Redesigning an antibody Fv against PH0637

The antibody covered a largely polar, acidic surface of UPF0111 protein PH0637 from Pyrococcus horikoshii, formed by helices and their adjoining loops. All structures and binding effects described here were computed, and none has been tested by experiment.

Target sequence: MIKMQVWKKLFAKSPFKPLIRHAEVVVQTVETLEKALDSWARGDYENMKEYAKKVDDLEDIADKIKSELRDSITSKLLMPVQRTDILEYLHMQDKIADAAEDTAKWLLIKRNLDSIPNDIKDIILKMGKESIKAAKLVYEAIKQLDNVLESGFAEKEIKKEYKIIKQIEEVESKIDGLDSKLMEIVFTSELDWKDGLYILNIARTLSNISDKAKDTAERIRVLMNK

Starting Fv: VH: QVQLVQSGAEVKKPGASVKVSCETSGYTFTDYGISWVRQAPGHGLEWMGWISAYNGRTNYAQKLQGRVTMTTDTSTSTAYMELRSLRSDDTAVYYCARTSYLPGDWERFDYWGQGTLVTVSS VL: DIQMTQSPSSVSASVGDRVTITCRASQGISSYLAWFQHKPGKAPKLLIYKASTLESGVPSRFSGSGSGTDFTLTISSLQPEDFATYYCQQYNTFPYTFGQGTRLEIK

Computed backbone of the complex, before any changes:
């Protein structure tokens, strides 16, 4: 209840400032996932497990903020954008944290990675780095959307926004290429079928981070055209 | 500056065991692994196994599984390789090598010990 | 296990010659291949890792190329100190395996 007053006050300043606050926790979630991935690739199960638990905790915080923001949007708030557009954006942005938690859960399943070839580990790490970059670009994009609003939709600020959105699309395209390369290695190697499923599911959850980042960027295009 | 210094040559009878030491210096022992590689006379290099100095995890060549034990002592920054039930075809020069496991550099064998000749003869 | 096959088994060459040694993996190893130089009575010396990256302190006349299953070590202008046995090694998948070696001899 006390936080409802804080959120309403932020909405009064800008419809985008509460979304920026949620994005800060999403970035912390994906940055913590990067540490889990680094520990995982090195075979350091105990540190990986510690970071994976922190990813879960941060995702819970992001989900709680999402619920508080949803409850704080009332008909009495005057905003230059529709409530449904704000809620759709919030939903997509929160899914980034959900995908990061899914990745962390998959990392926990296998304690010994000796059966996983080094080329596969490196592709997974590259996918992780690019996915985290995509999530950080979403944070920059929502901050820039607030700048666009504050400038009165100045052309210079709109150009900056489209540049960030294009960078997100380029990162997502790069991840698609890495996923295709990984799939070829998994299906043309003598990797055990359980290890193959394990790796492909990790890759799927990493791809989902960038997919949700791209979906969130498309919501920024919608918010900016109104 | 990075050095790996191995124990001296040994002569053993078939059925005996040998334990070769590899004392390291010039780097943080627990940041790397140690691989063991041997070369029998007239043959090429053969990877025997690996041990993590960080957590003691091992991976042995299947040919040697059950006969080899690799250990570390972090207080002395020393790795050990013990080969049991020795046969005449175990006569070889035994090397330890530092292995990197940084992303992108997985298991690069950048620094090697001087080698230890183990002769197995009746 | 991934088998590594080197070619040729030996080569005779003169100082100043360009020498090429090949290595083939029985399965794809991406770029996880290293080249070593080994002289009698000495430890093996890492020359190249990740198929094409020159180890620090190794002369630039050494170069590596390849990816997947086919790899090449090239010495662009042979020096007297380069007469040795050369090994490739895959380090993608346990067990890590070496080629049988290529002996480089002075003509």
């Amino acid at each position: 209840m006390i936080k409802m007053q804080v959120w309403k006050k932020l909405f009064a300043k800008s419809p985008f400032k509460p979304l920026i606050r949620h994005a800060e926790v999403v970035v912390q979630t994906v940055e913590t996932l990067e540490k889990a991935l680094d520990s995982w690739a090195r075979g350091d199960y105990e540190n990986m497990k510690e970071y994976a638990k922190k990813v879960d905790d941060l995702e819970d915080i992001a989900d709680k903020i999402k619920s508080e923001l949803r409850d704080s949007i009332t008909s009495k708030l005057l905003m230059p954008v529709q409530r449904t557009d704000i809620l759709e954006y919030l939903h997509m942005q929160d899914k980034i944290a959900d995908a990061a938690e899914d990745t962390a859960k998959w990392l926990l399943i296998k304690r010994n990675l000796d059966s996983i070839p080094n080329d596969i580990k490196d592709i997974i790490l590259k996918m992780g780095k690019e996915s985290i970059k995509a999530a950080k670009l979403v944070y920059e994009a929502i901050k820039q959307l607030d700048n666009v609003l504050e400038s009165g939709f100045a052309e210079k600020e709109i150009k900056k926004e489209y540049k960030i959105i294009k960078q997100i699309e380029e990162v997502e395209s790069k991840i698609d290429g890495l996923d295709s390369k990984l799939m070829e290695i998994v299906f043309t190697s003598e990797l055990d079928w359980k290890d193959g499923l394990y790796i492909l599911n990790i890759a799927r959850t990493l791809s989902n981070i960038s997919d949700k980042a791209k979906d969130t960027a498309e919501r920024i295009r919608v918010l900016m055209n109104k | 500056q990075v050095q790996l210094v191995q124990s001296g040559a040994e002569v053993k009878k078939p059925g005996a065991s040998v334990k070769v030491s590899c004392e390291t210096s010039g780097y943080t022992f627990t940041d790397y692994g140690i691989s063991w590689v041997r070369q029998a006379p007239g043959h090429g290099l053969e990877w025997m196994g690996w041990i993590s100095a960080y957590n003691g995890r091992t991976n042995y060549a299947q040919k040697l599984q059950g006969r080899v034990t690799m250990t570390t002592d972090t207080s002395t920054s020393t790795a050990y390789m013990e080969l049991r039930s020795l046969r005449s075809d175990d006569t070889a020069v035994y090397y330890c090598a530092r292995t990197s496991y940084l992303p992108g550099d997985w298991e690069r064998f950048d620094y090697w010990g001087q080698g230890t000749l183990v002769t197995v003869s009746s | 296990d991934i088998q590594m096959t080197q070619s040729p088994s030996s080569v005779s060459a003169s100082v100043g010659d360009r020498v090429t040694i090949t290595c083939r993996a029985s399965q794809g190893i991406s770029s996880y291949l290293a080249w070593f130089q080994h002289k009698p009575g000495k430890a093996p010396k890492l020359l190249i890792y990740k198929a094409s990256t020159l180890e620090s302190g190794v002369p630039s006349r050494f170069s590596g190329s390849g990816s997947g299953t086919d790899f090449t070590l090239t010495i662009s202008s042979l020096q007297p100190e380069d007469f040795a046995t050369y090994y490739c090694q895959q380090y993608n998948t346990f067990p890590y395996t070496f080629g049988q070696g290529t002996r480089l001899e002075i003509k």

Numbering runs sequentially along each chain. Antibody residues are marked heavy or light, and all others belong to the target.

In the starting model, heavy Trp106 lay against Ala41, Asn118, Lys121 and Asp122, while light Tyr32 and light Asn92 shared the patch formed by Asn118, Asp119 and Asp122. Heavy Arg57, heavy Asn59 and light Phe94 gathered around Asp114. Elsewhere, heavy Tyr54 met Asp44 and light Gln27 reached Glu190. Each trial applied one or more swaps to the baseline, the best design up to that point.

Trial 1. With heavy L102Y and heavy E107V, the antibody was predicted to bind much like the baseline. Heavy Leu102 had made no persistent contact, whereas the tyrosine rested on target Arg42. The valine only grazed Asn118, as the glutamate had, and heavy Trp106 lost its packing on Ala41. The pair seemed to trade one contact for another, and neither swap was kept.

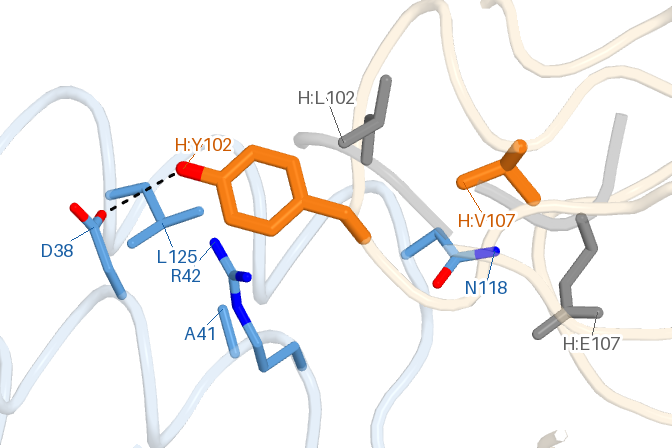
Heavy L102Y and E107V, with old side chains in gray, new ones in orange, and target Asp38, Ala41, Arg42, Asn118 and Leu125 in blue. Dashes in these pictures mark polar contacts in a single prediction; the text counts only contacts that most of the models share.

Trial 2. Following heavy R57Y, light Y32Q and light F94I, the modelled complex showed severely impaired binding. Heavy Arg57 had formed a salt bridge with target Asp114, and light Phe94 had packed against the same residue. Light Tyr32 had covered Asn118, Asp119 and Asp122, hydrogen-bonding to the last. The altered antibody could not be placed reliably, so its new contacts could not be read. Disturbing two acidic sites at once probably cost too much, although no single swap could be blamed. The baseline stood.

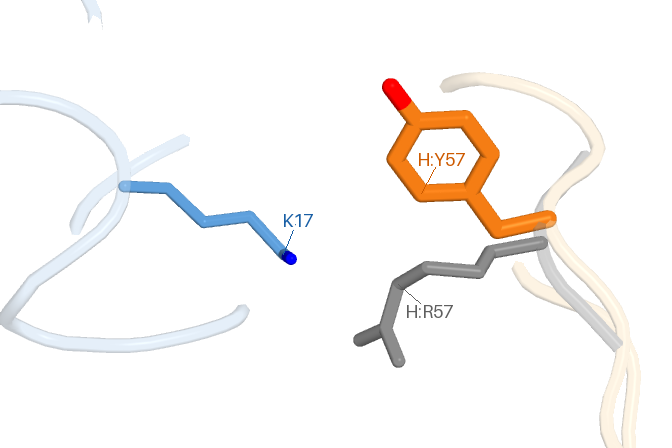
Heavy R57Y with target Lys17, the old binder superimposed on the new pose.

Trial 3. For predicted binding, the combination of heavy E107V, light Q27R and light A34N was beneficial. Light Arg27 kept the glutamine's packing on target Glu190 and added a salt bridge. Heavy Val107 lost the glutamate's faint touch on Asn118, and light position 34 made no lasting contact before or after. Removing an acid and adding a base plausibly suited this acidic surface, but the trial did not separate the contributions. All three swaps entered the baseline.

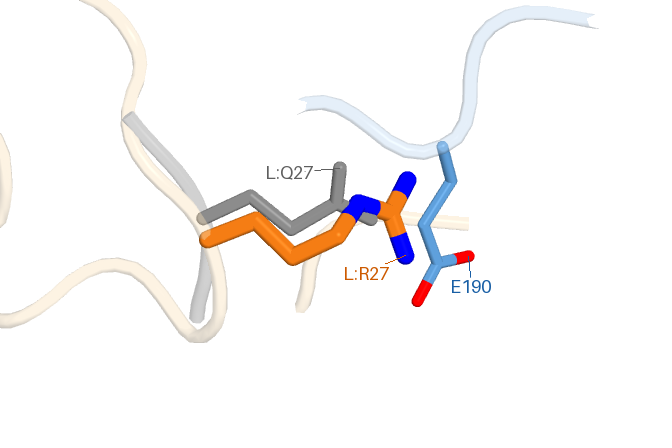
Light Q27R with target Glu190.

Trial 4. With light T93Y, the antibody was expected to bind about as tightly as the baseline. The threonine had only brushed target Pro117, and the tyrosine packed against it, as aromatic rings often do with proline. Other packing appeared at Arg42 and Asp122, but Asn118 lost its contact with heavy Trp106 and its hydrogen bond from light Tyr96. These changes may have cancelled, and the swap was dropped.

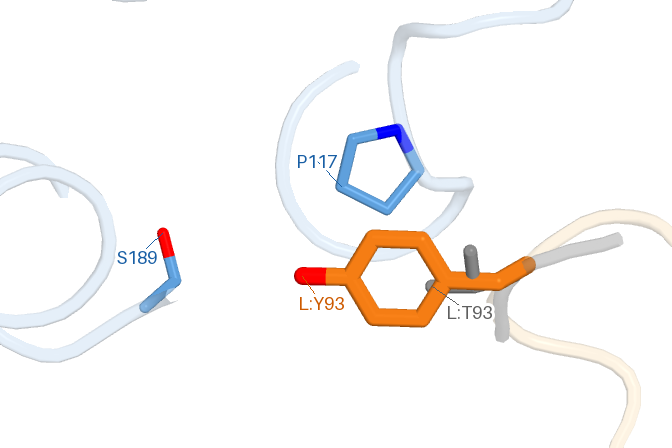
Light T93Y with target Pro117 and Ser189.

Trial 5. Following heavy G33Y, light R27Q and light N34A, the complex showed slightly impaired binding in the prediction. Heavy Tyr33 scarcely reached target Asp114, where the glycine had made no contact. Light Gln27 gave up the salt bridge and most of the contact with Glu190, while light position 34 stayed clear of the target. Hydrogen bonds to Asn118 and Asp119 disappeared, and one to Lys121 formed. The small loss could not be assigned to one swap, and the baseline was retained.

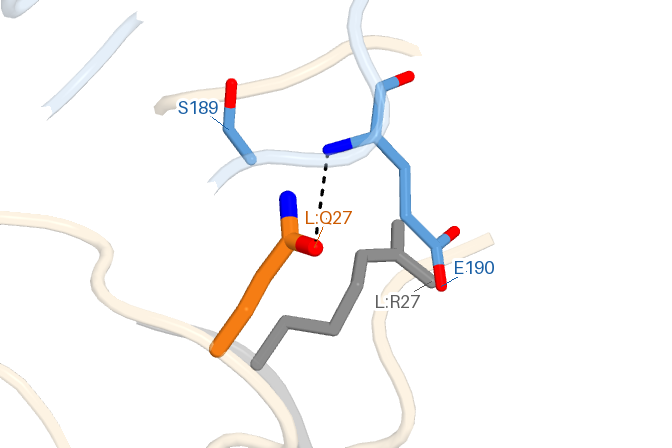
Light R27Q with target Ser189 and Glu190.

Trial 6. For computed binding, light R27Q alone was neutral. The glutamine still packed against target Glu190 without the salt bridge, which suggested that the bridge was worth little, perhaps because water competes well for such charges. Light Arg27 was therefore unlikely to explain the gain in trial 3 by itself. It remained in the unchanged baseline.

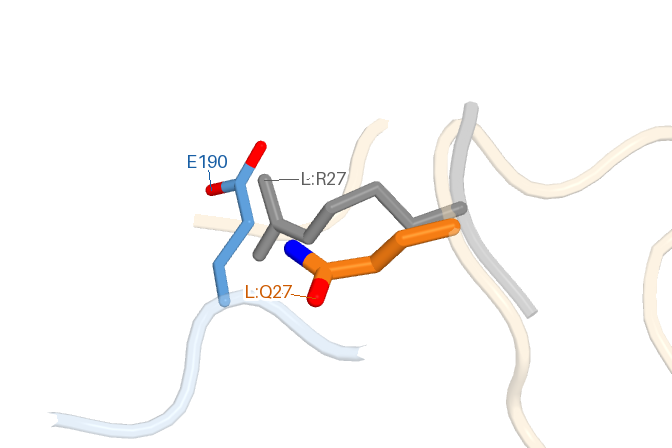
Light R27Q with target Glu190.

Trial 7. With light G28Y and light F94Y, the antibody was predicted to bind slightly more tightly. Light Tyr28 made a glancing contact with target Asp119 that the glycine had lacked, although light Ser30 lost its hydrogen bond there. Light Tyr94 lay against Asp114 as the phenylalanine had. A ring bearing a hydroxyl may be more comfortable beside a carboxylate, but no new hydrogen bond appeared, and the contacts did not clearly explain the gain. Both swaps were carried forward.

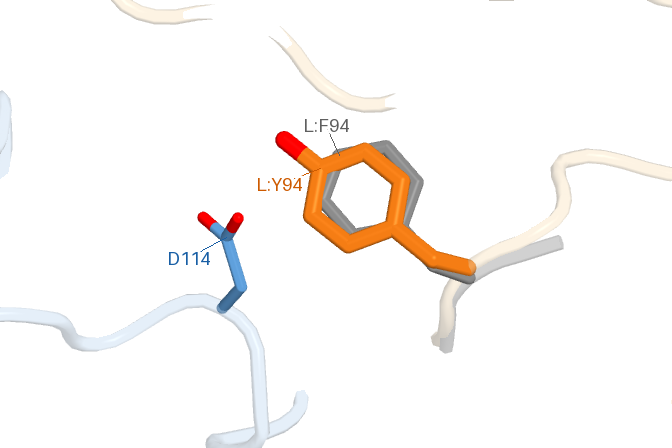
Light F94Y with target Asp114.

Trial 8. Following light T93Y on this new baseline, the modelled complex showed essentially unchanged binding. Here the threonine already packed against target Pro117, so the larger ring probably had little to add. Heavy Pro103 gained contact with Asp38, while heavy Gly104 lost its backbone hydrogen bond to Asp122 and heavy Trp106 its packing on Asn118. The threonine stayed.

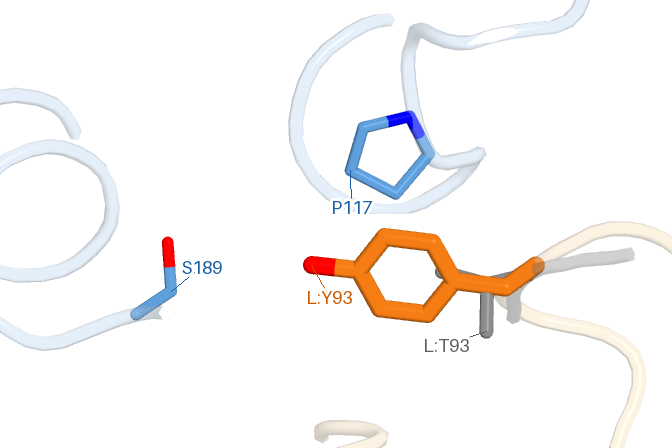
Light T93Y with target Pro117 and Ser189.

Trial 9. For predicted binding, the set of heavy Y101Q, heavy P103Y and light N92Y was strongly detrimental. Heavy Gln101 lost the tyrosine's packing on target Arg42. Heavy Tyr103 kept the proline's contact with Leu125, reached Lys129 and hydrogen-bonded to Asp38. Light Tyr92 preserved the backbone-to-backbone bond with Asn118 and a bond to Asp119, but lost the asparagine's side-chain bonds to the backbone of both. The heavy Arg57 salt bridge to Asp114 and the heavy Tyr54 bond to Asp44 also went. The bulkier rings may have shifted a closely fitted polar network, at a cost the new contacts could not repay. All three swaps were discarded, their separate effects unresolved.

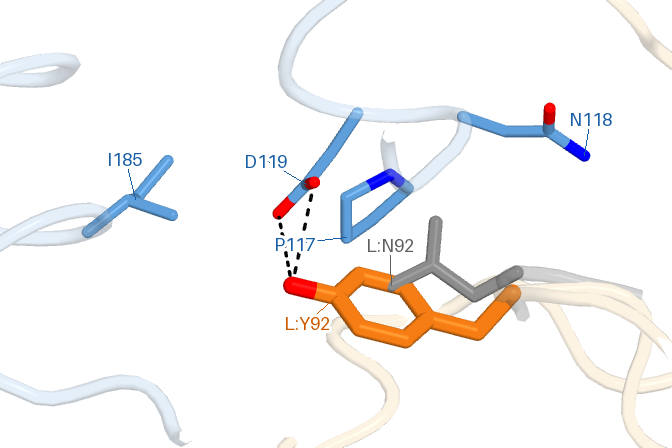
Light N92Y with target Pro117, Asn118, Asp119 and Ile185.

Trial 10. With heavy T30D, light R27Q and light T93Y, the antibody was computed to bind much as the baseline did. Heavy position 30 stayed off the target, which may be why an acid was tolerated there. Light Gln27 touched Glu190 more faintly than the arginine had, and light Tyr93 took over the threonine's packing on Pro117. Heavy-chain contacts rearranged around Arg42 without evident benefit, and nothing was kept.

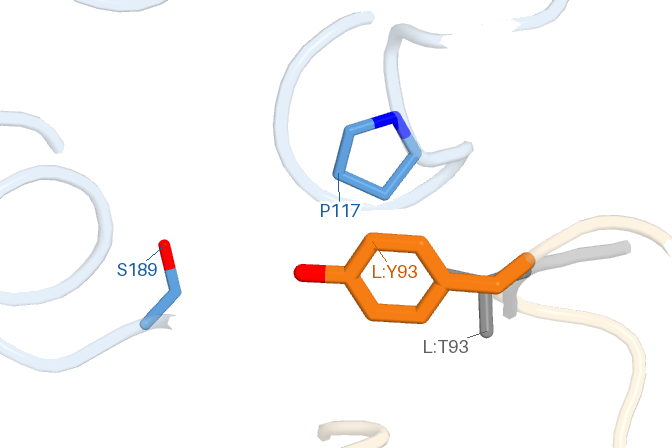
Light T93Y with target Pro117 and Ser189.

Trial 11. Following heavy L102K and light N34A, the modelled complex showed improved binding. Neither position had been in steady contact, and afterwards heavy Lys102 merely skimmed target Arg42, so direct contacts did not explain the result. Next door, heavy Tyr101 gained a hydrogen bond to Lys121 and heavy Pro103 settled against Arg42, while heavy Gly104 lost its bond to Asp122. A reseated CDR-H3 loop or a better overall charge match might have been responsible. Both swaps joined the baseline, returning light position 34 to its original alanine.

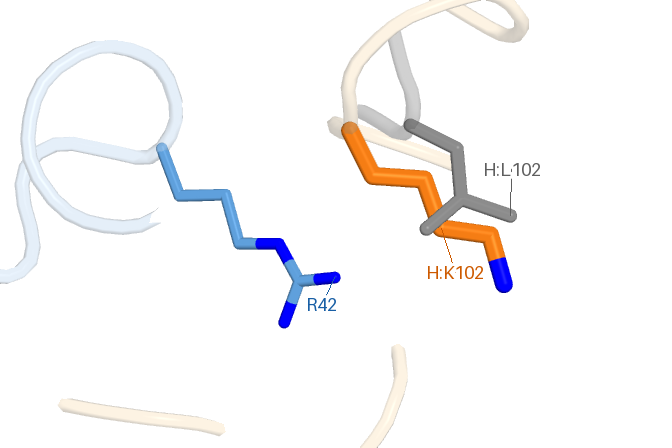
Heavy L102K with target Arg42.

Trial 12. For expected binding, heavy G104N together with light Y91T was neutral. Heavy Asn104 made a backbone hydrogen bond to target Asp122, which the glycine had hardly contacted, and light Thr91 kept the tyrosine's backbone bond to Asn118. Because both bonds used the antibody's main chain, side-chain identity probably mattered less here. The recently gained contacts with Lys121 and Arg42 were lost, and the baseline did not change.

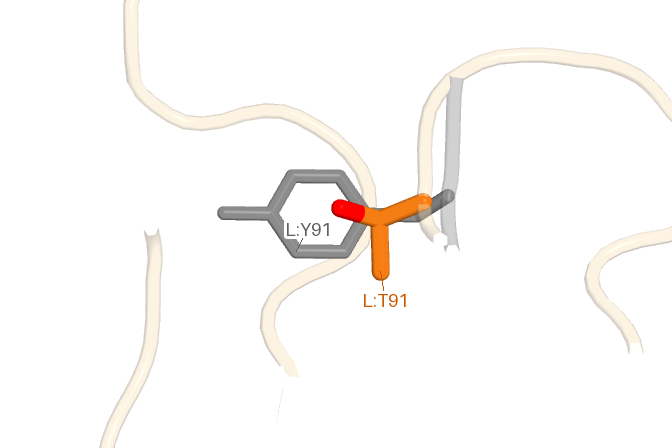
Light Y91T, with no target residue near enough to be drawn.

Trial 13. With light R27Q, S31D and T93Y, the antibody was predicted to bind about as well as the baseline. Light Gln27 kept the packing on target Glu190 but not the salt bridge, light position 31 remained out of contact, and light Tyr93 turned a faint touch on Pro117 into packing. Hydrogen bonds to Asp119 and Asp122 returned as the one to Lys121 disappeared. These exchanges apparently balanced, and the swaps were not adopted.

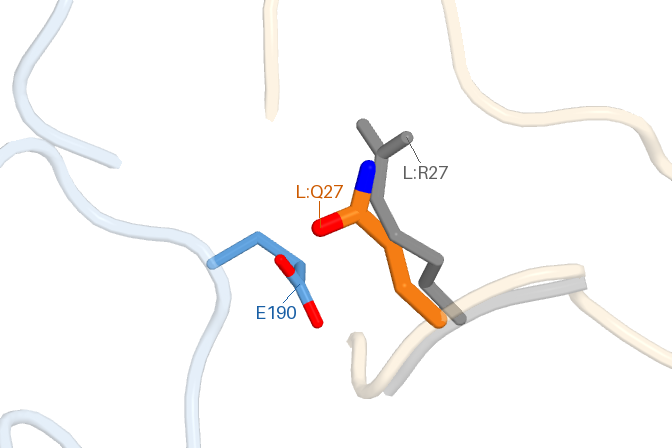
Light R27Q with target Glu190.

Trial 14. Following light Y32S, the computed complex showed impaired binding. The tyrosine had lain across target Asn118 and Asp119 and hydrogen-bonded to Asp122, whereas the serine only just reached Asp119. Light Tyr28 picked up Ile185, but heavy Tyr101 lost its bond to Lys121. This single swap suggested that a hydroxyl was not enough without the ring to supply packing and reach. The tyrosine was retained.

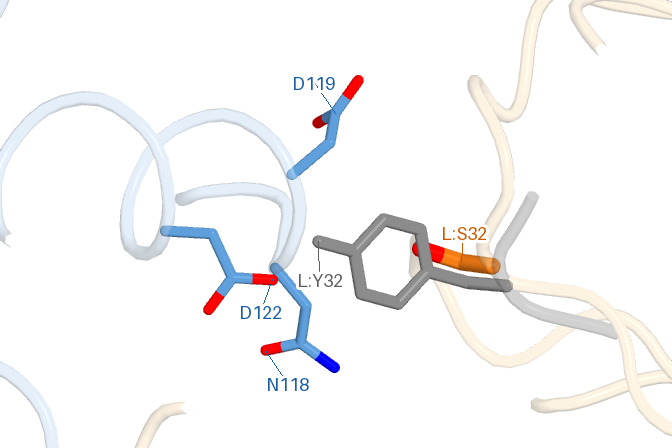
Light Y32S with target Asn118, Asp119 and Asp122.

The best design came from trial 11. It differed from the start by heavy L102K and E107V and by light Q27R, G28Y and F94Y. It was predicted to bind far better than the starting antibody, with a confidently modelled interface.

Final Fv: VH: QVQLVQSGAEVKKPGASVKVSCETSGYTFTDYGISWVRQAPGHGLEWMGWISAYNGRTNYAQKLQGRVTMTTDTSTSTAYMELRSLRSDDTAVYYCARTSYKPGDWVRFDYWGQGTLVTVSS VL: DIQMTQSPSSVSASVGDRVTITCRASRYISSYLAWFQHKPGKAPKLLIYKASTLESGVPSRFSGSGSGTDFTLTISSLQPEDFATYYCQQYNTYPYTFGQGTRLEIK

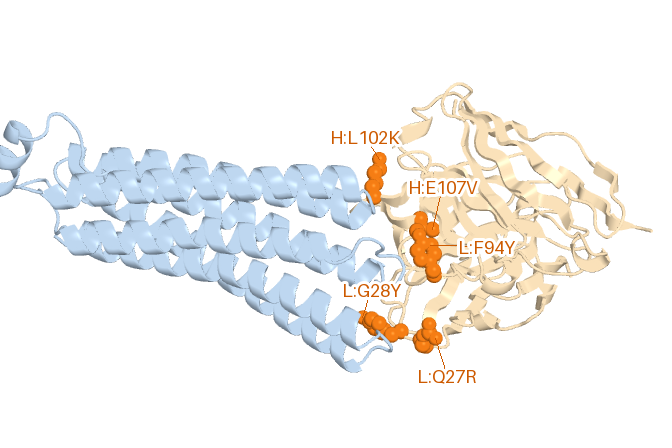
The whole final complex, with the target in pale blue, the binder in pale orange and the side chains that differ from the start as orange spheres.

Taken together, the predictions favored a binder that preserved its polar fit around target Asn118, Asp119 and Asp122. The clearest requirement was the long aromatic hydrogen-bond donor light Tyr32. The small amide of light Asn92 also appeared important, though it was changed only alongside other residues, and the broad ring of heavy Trp106 sat centrally but was never varied. Around target Asp114, the favored arrangement was a positive heavy Arg57, a hydrogen-bonding heavy Asn59 and an aromatic at light position 94. Heavy Tyr54, heavy Tyr101 and the compact heavy Pro103 covered the region of Arg42, Asp44 and Leu125.

The clearer predicted gains came from combined swaps that left this core intact and made the antibody more positive, including lysine at heavy position 102 and valine in place of the acid at heavy position 107, although charge remained an inferred cause. The salt bridge to Glu190 and a larger ring against Pro117 added little. The predictions argued against shortening light Tyr32 and against replacing several core residues at once, even when the replacements made new contacts of their own.